# Designing a nanobody against an archaeal transcriptional regulator

The target is a transcriptional regulator from Archaeoglobi.

Target sequence: MLLREELFTQSGNEKGKKVLKLLARSGVCEVLFKLETGPRKFSQLMFDVKINPGALSRHLKTLVELGAVSKNDLEMYELTEYGRELISILRQFFEVGDYSKLRIRTSYFE

Starting nanobody, numbered sequentially along its chain: QVQLQESGGGLVQAGGSLRLSCAASGNPDSNAILGWYRQAPGKEREFVAAITLAGITRYADSVKGRFTISRDNAKNTVYLQMNSLKPEDTAVYYCASDNKRYWGQGTQVTVSS

The two are predicted to dock like this:
């Protein structure tokens, strides 16, 4: 729960803007979803996400700096508490989009 | 693997200020989030504030507007500036790293009325 409120309670927040821009980049959400099931080494993420090493390196650096990912004692990347909250927000975002479109189309055009 | 050392606690009158420091060891990537928790006698430990390497901050509602968390990434040190202190802020303050995996020993803050 550490950073959810900052993403959604501060309109025009520059830090929240950086998070949104990162999430929109190719491969970033996929990296987060792979880490949801456990820590991964760099090479494991590169293989599983099918992402070139330069892009993965930049994504991981930014995810670490934003606090969504950390590197553990075994040199593996893992989600932080913030990272898990970010994934929860992403899941809700996708659910609201689908649910809202279905309800709006059904009630408005029927 | 990460060691955390708090300092700056003490006795202060209500309305006063204190600044806590926490020096963290280890790779900064293992301290992506540093934060403060506190535990008052007879109560459960509660979240106070946290800050990321990028400077994103979060505060408990009870301290918003009075406490400010900051970090110096070059020194791998996090600070908690505590203003307008109340007796309810009396607690042992703990520095914690990411995922609450590592904790400091704690520093006592006592606010007298």

Every structure and binding outcome here is a computed prediction, with no experimental measurement behind it.

## Variant 1

The starting nanobody is the first working design. It has no reliable pose on the target, so its contacts are unknown. Should mutating its CDR1 alanine 32 to leucine be considered a gain of binding?

Result: No, it is predicted to lose binding. The larger side chain brings no dependable pose, leaving no contacts to explain the loss. Ala32 stays.

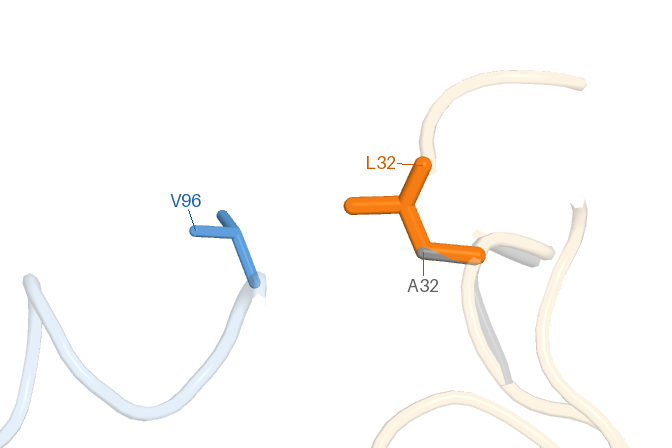
Alanine 32 to leucine near target Val96, with the old binder overlaid on the variant's pose; close-ups show old side chains gray, new ones orange and target residues blue. These views use one predicted model apiece and draw its polar contacts as dashes; the text follows the consensus of the predictions, so the two can differ.

## Variant 2

The nanobody's Thr57 in CDR2 and Arg101 in CDR3 have no known partners. Could mutating threonine 57 to leucine and arginine 101 to serine weaken the interaction?

Result: Yes, the model suggests weaker binding. The pose remains uncertain, and neither mutation can be blamed individually. Both are dropped.

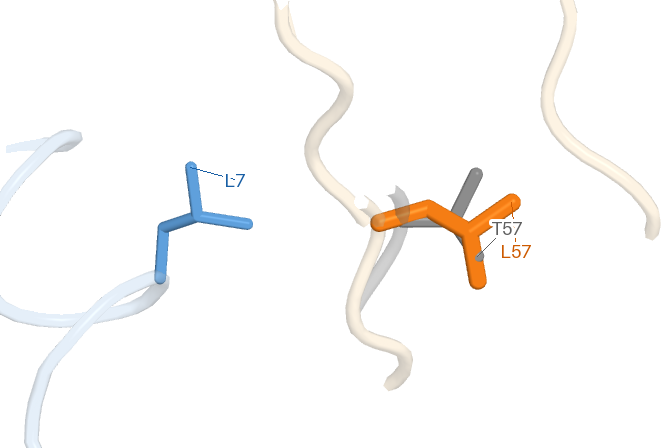
Threonine 57 to leucine near target Leu7, with the old binder overlaid on the variant's pose.

## Variant 3

Would the nanobody bind better or worse after mutating only arginine 101, still without known contacts, to asparagine?

Result: Worse, according to the prediction. Both variants that remove this long, positive side chain have lost ground, hinting that it is useful, though no trustworthy pose shows how. Arg101 stays.

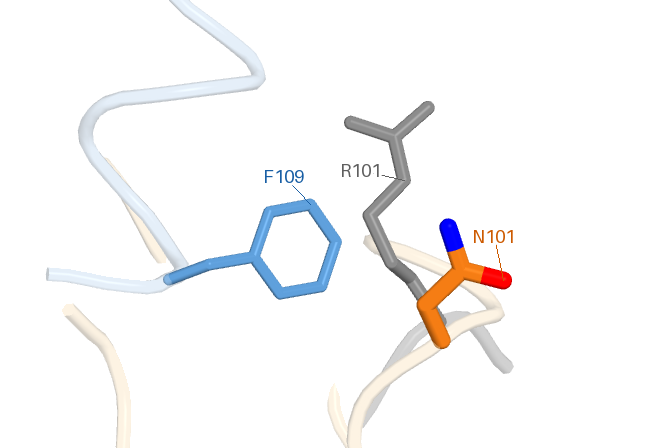
Arginine 101 to asparagine near target Phe109, with the old binder overlaid on the variant's pose.

## Variant 4

Ser30, in CDR1, also has no established partner. Does mutating serine 30 to arginine affect how the nanobody binds?

Result: It seems to: predicted binding improves, and a confident pose appears. Arg30 forms salt bridges with target Asp73 and Glu75. A long, positive side chain suits this acidic pair and probably helps settle the nanobody in one orientation. This becomes the working design.

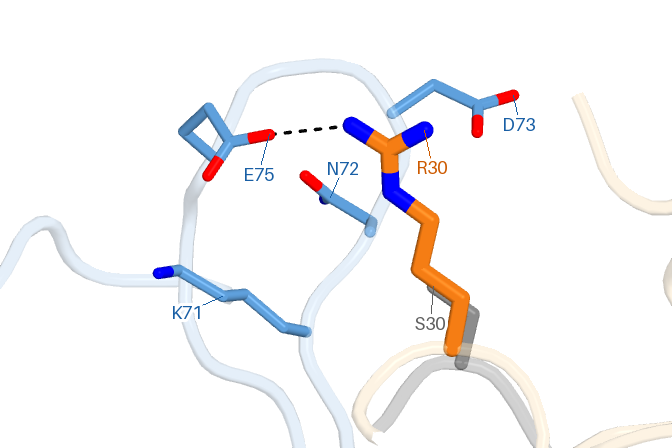
Serine 30 to arginine, with target Lys71, Asn72, Asp73 and Glu75.

## Variant 5

In the working design, Thr57 grazes target Lys15, while Asp98 in CDR3 rests against target Ser70. Should mutating threonine 57 to serine and aspartate 98 to glutamate count as a gain of binding?

Result: No, predicted binding falls sharply and the pose becomes unreliable. Glutamate may push its negative charge toward the target's acidic residues, but serine's lost methyl group could also matter. Neither is kept.

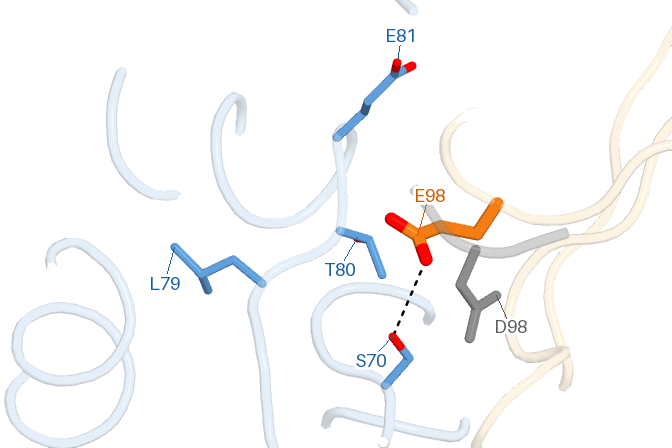
Aspartate 98 to glutamate, with target Ser70, Leu79, Thr80 and Glu81.

## Variant 6

Asp29 in CDR1 packs against target Lys71, and their backbones share a hydrogen bond. Asp98 lies against target Ser70. Could mutating aspartate 29 to serine and aspartate 98 to asparagine weaken the interaction?

Result: Unlikely; predicted binding stays similar. Ser29 keeps the backbone bond to target Lys71 and adds one from its backbone to Ser70, but loses the packing. Asn98 hydrogen-bonds to target Ser70, and the nanobody's Asn99 gains contact with target Glu81. Gains and losses may cancel. The working design is unchanged.

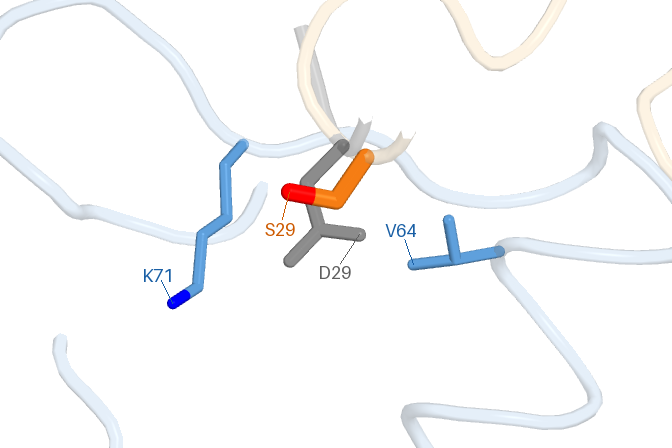
Aspartate 29 to serine, with target Val64 and Lys71.

## Variant 7

Ile56 in CDR2 sits against target Lys15. Would the nanobody bind better or worse after mutating isoleucine 56 to histidine?

Result: Much worse, the model indicates, with no dependable pose. Lysine's hydrocarbon stem can pair with an aliphatic neighbor, and a flat, polar ring is probably a poor substitute. Ile56 stays.

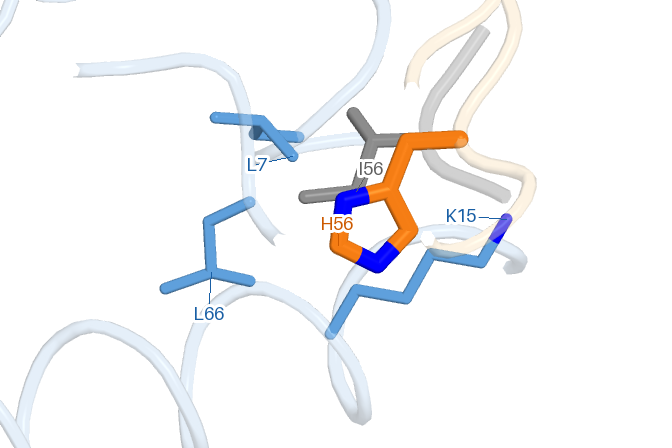
Isoleucine 56 to histidine, with target Leu7, Lys15 and Leu66.

## Variant 8

The nanobody's Ala32 touches target Val64, and its Arg101 forms a salt bridge with target Glu78. Does mutating alanine 32 to valine and arginine 101 to tyrosine affect binding?

Result: It seems to: predicted binding weakens greatly, and the pose is no longer clear. Tyrosine cannot form the salt bridge, and valine may crowd a spot that suits alanine. Either could be responsible, and both are discarded.

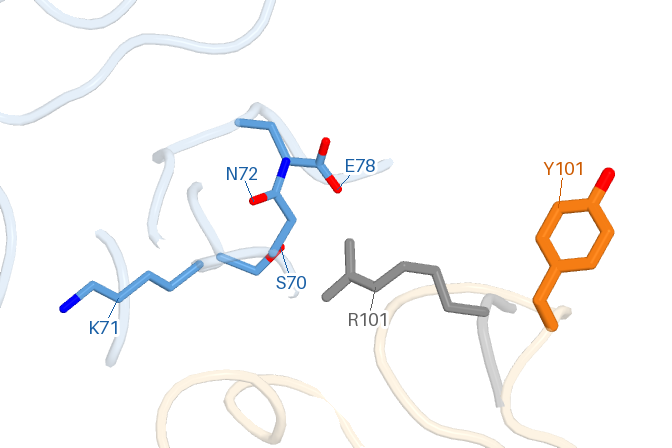
Arginine 101 to tyrosine, overlaid on the earlier pose, with target Ser70, Lys71, Asn72 and Glu78.

## Variant 9

Ile33 in CDR1 lies across target Gly67 and Thr80, while Asp98 contacts target Ser70. Should mutating isoleucine 33 to asparagine and aspartate 98 to glutamine be considered a gain of binding?

Result: No, a large loss is predicted, and the pose becomes doubtful. Asparagine puts a polar group where a hydrophobic one packed, while glutamine, like glutamate, may be too long for position 98. Their effects cannot be separated, and neither is retained.

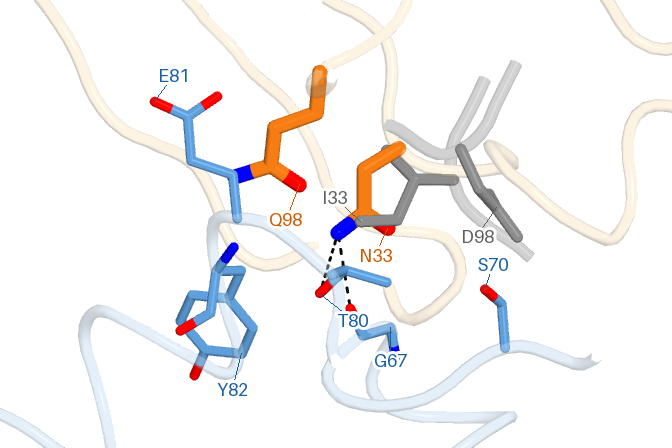
Isoleucine 33 to asparagine and aspartate 98 to glutamine, with target Gly67, Ser70, Thr80, Glu81 and Tyr82.

## Variant 10

Could mutating only isoleucine 33, which covers target Gly67 and Thr80, to histidine weaken the interaction?

Result: Yes, it is expected to weaken it severely, leaving no reliable pose. Glycine has no side chain, so it leaves backbone exposed for a neighbor to cover. Branched, nonpolar isoleucine apparently does this better than a polar residue, and it stays.

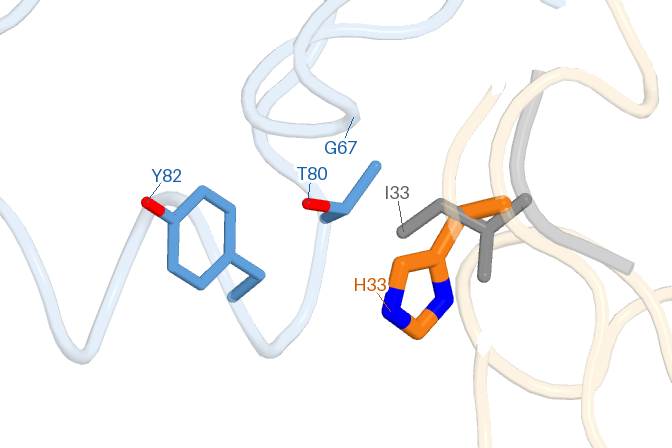
Isoleucine 33 to histidine, with target Gly67, Thr80 and Tyr82.

## Variant 11

Asp29 packs and pairs backbones with target Lys71, and Arg101 bridges to target Glu78. Would the nanobody bind better or worse after mutating aspartate 29 to lysine and arginine 101 to tyrosine?

Result: Far worse in the prediction, with no settled pose. Lys29 would put a positive charge beside target Lys71, but the lost salt bridge at 101 might explain the drop by itself. Both mutations are set aside.

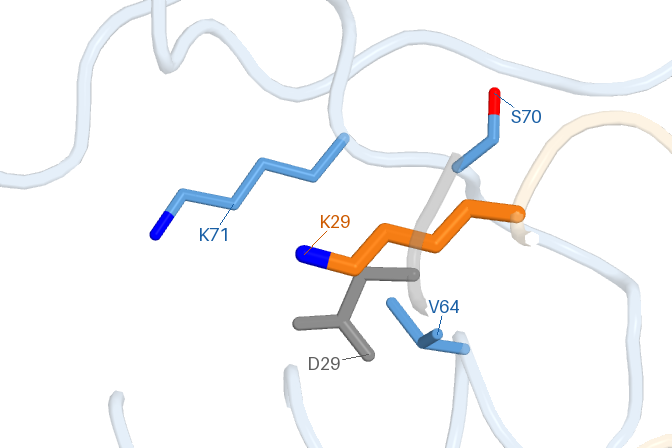
Aspartate 29 to lysine, with target Val64, Ser70 and Lys71.

## Variant 12

Arg58 in CDR2 has no consistent target contact. Asn99 in CDR3 hydrogen-bonds to the backbone of target Leu79 and Glu81 and packs against Thr80. Does mutating arginine 58 to tyrosine and asparagine 99 to tryptophan affect binding?

Result: It appears to: modelled binding drops steeply, and the pose is uncertain. Bulky tryptophan is unlikely to reproduce a small amide's bonds to the target backbone, though the change at 58 may contribute. Neither is carried forward.

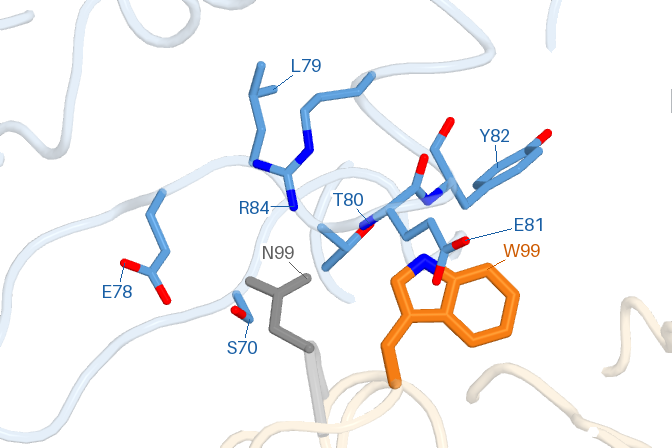
Asparagine 99 to tryptophan, overlaid on the earlier pose, with target residues including Glu78, Leu79, Thr80 and Glu81.

## Variant 13

Thr52 in CDR2 nestles against target Leu66 and Gly67. Should mutating threonine 52 to serine count as a gain of binding?

Result: No, the predicted loss is large, and no convincing pose remains. Serine keeps the hydroxyl and lacks only a methyl group. That methyl presumably fills space against the target or steadies the loop, so even a conservative mutation can be costly. Thr52 stays.

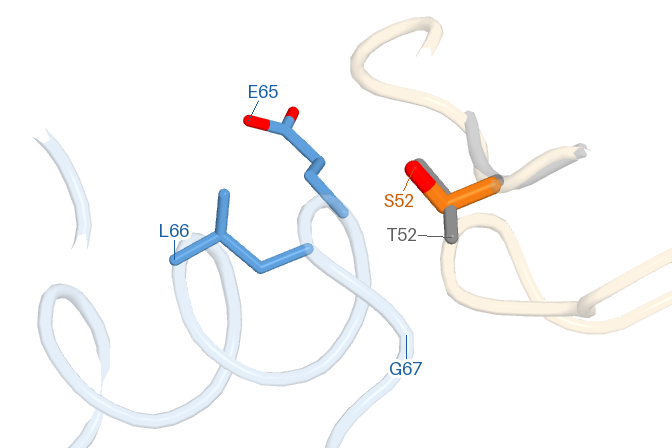
Threonine 52 to serine, overlaid on the earlier pose, with target Glu65, Leu66 and Gly67.

## Variant 14

Asp29 sits against target Lys71, while Asn99 bonds to the backbone of target Leu79 and Glu81. Could mutating aspartate 29 to leucine and asparagine 99 to glutamine weaken the interaction?

Result: Yes, it likely weakens it greatly, and the model finds no secure pose. Glutamine's extra carbon may misplace the amide, while leucine may disturb a loop position that accepts small, polar residues. The cause is unresolved, and both are dropped.

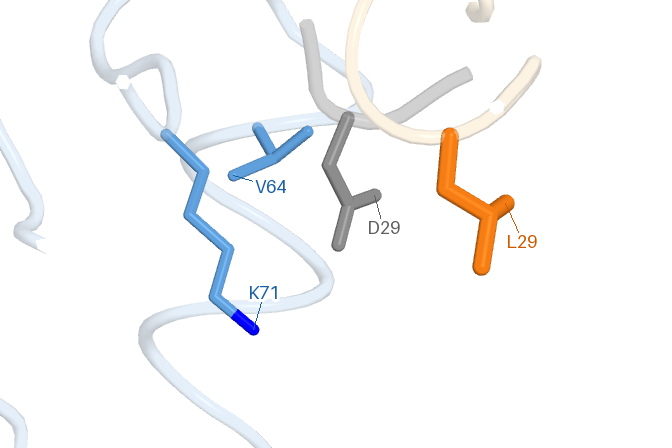
Aspartate 29 to leucine, overlaid on the earlier pose, with target Val64 and Lys71.

## Variant 15

Would the nanobody bind better or worse after mutating only arginine 101, the salt-bridge partner of target Glu78, to tryptophan?

Result: Much worse, by prediction, and the pose is unreliable. Small, polar and aromatic replacements have all appeared in poorer variants. Their shared lack of positive charge suggests that charge matters more here than size. Arg101 stays.

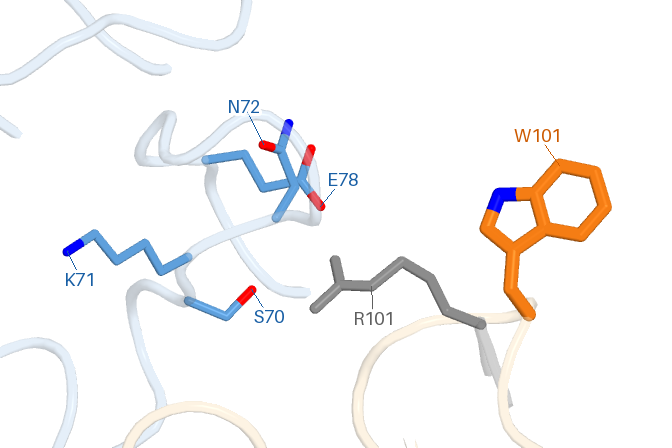
Arginine 101 to tryptophan, overlaid on the earlier pose, with target Ser70, Lys71, Asn72 and Glu78.

## Variant 16

Asp98 still rests against target Ser70. Does mutating aspartate 98 to asparagine, on its own, affect binding?

Result: It seems to: predicted binding improves. Asn98 only brushes target Ser70 and Lys71. The nanobody's Asn99 gains packing against target Glu81, while its Ala32 loses contact with target Val64.

These contacts do not clearly explain the gain. Asparagine may help by removing a negative charge near target Glu78 and Glu81 without adding length. The result also suggests that Ser29 offset this benefit in variant 6. Asn98 joins Arg30 in the working design.

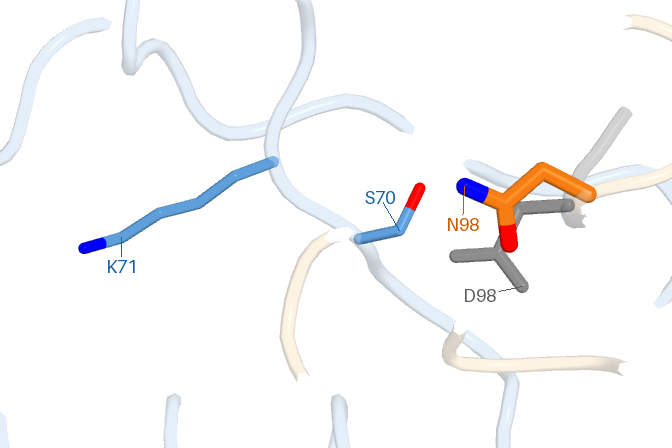
Aspartate 98 to asparagine, with target Ser70 and Lys71.

## Variant 17

Asn31 in CDR1 has no lasting target contact, and Ile56 lies against target Lys15. Should mutating asparagine 31 to phenylalanine and isoleucine 56 to leucine be considered a gain of binding?

Result: Yes, a large gain is predicted. Phe31 just skims target Ser70, while Leu56 keeps target Lys15 and also reaches Tyr82. Elsewhere, Ala32 regains target Val64 and Asn98 packs against target Thr80. Asn99 trades its packing on target Thr80 and Glu81 for a hydrogen bond to Glu78.

Leucine remains aliphatic, and its different branching may fit this patch better. Phenylalanine could instead be helping to shape CDR1, so neither earns sole credit. Both are kept.

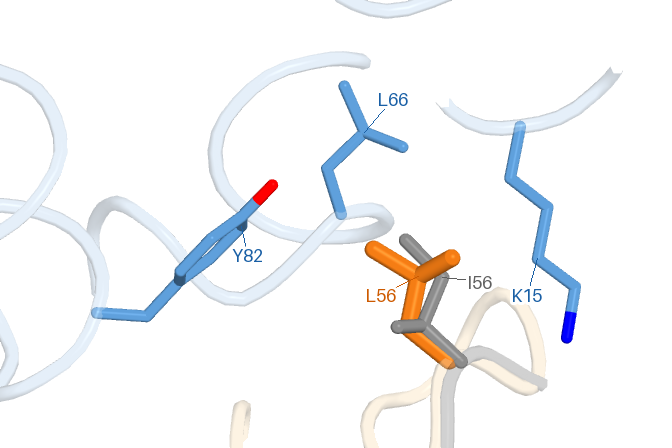
Isoleucine 56 to leucine, with target Lys15, Leu66 and Tyr82.

## The resulting design

Variant 17 is the best design overall, carrying Arg30, Phe31, Leu56 and Asn98. It has a confidently modelled interface and is predicted to bind far better than the starting nanobody.

Its sequence: QVQLQESGGGLVQAGGSLRLSCAASGNPDRFAILGWYRQAPGKEREFVAAITLAGLTRYADSVKGRFTISRDNAKNTVYLQMNSLKPEDTAVYYCASNNKRYWGQGTQVTVSS

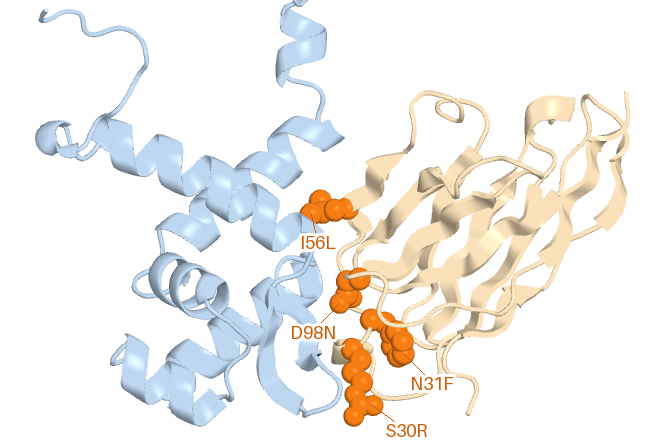
The final complex, with the target pale blue, the nanobody pale orange and the mutated side chains as orange spheres.

## What this target wants from a binder

The predictions favor positive charge facing the target's acidic residues. In the final model, the nanobody's Arg101 bridges to target Asp73 and Glu78, Tyr102 hydrogen-bonds to target Asp73, and Arg58 bridges to target Glu85. Arg30 is favored too, although its early salt bridges give way to packing against target Lys71 and a bond from its backbone to Ser70.

They favor closely fitted packing: small Ala32 against target Val64, Ile33 over target Gly67 and Thr80, and Thr52 against target Leu66 and Gly67. Leu56, favored together with Phe31, lies against target Lys15 and Tyr82.

They also favor short, polar residues along the target's strands. Asn98 bonds to target Ser70, and Asn99 to target Glu78, Leu79 and Glu81. Backbone pairing completes the interface, joining Asp29 to target Lys71, and Leu53 and Ala54 to target Glu65.

The predictions argue against histidine at nanobody positions 33 or 56, trimming Thr52, enlarging Ala32 and removing the charge at 101. Longer side chains at 29, 98 and 99 also look unfavorable, though that evidence comes only from paired mutations.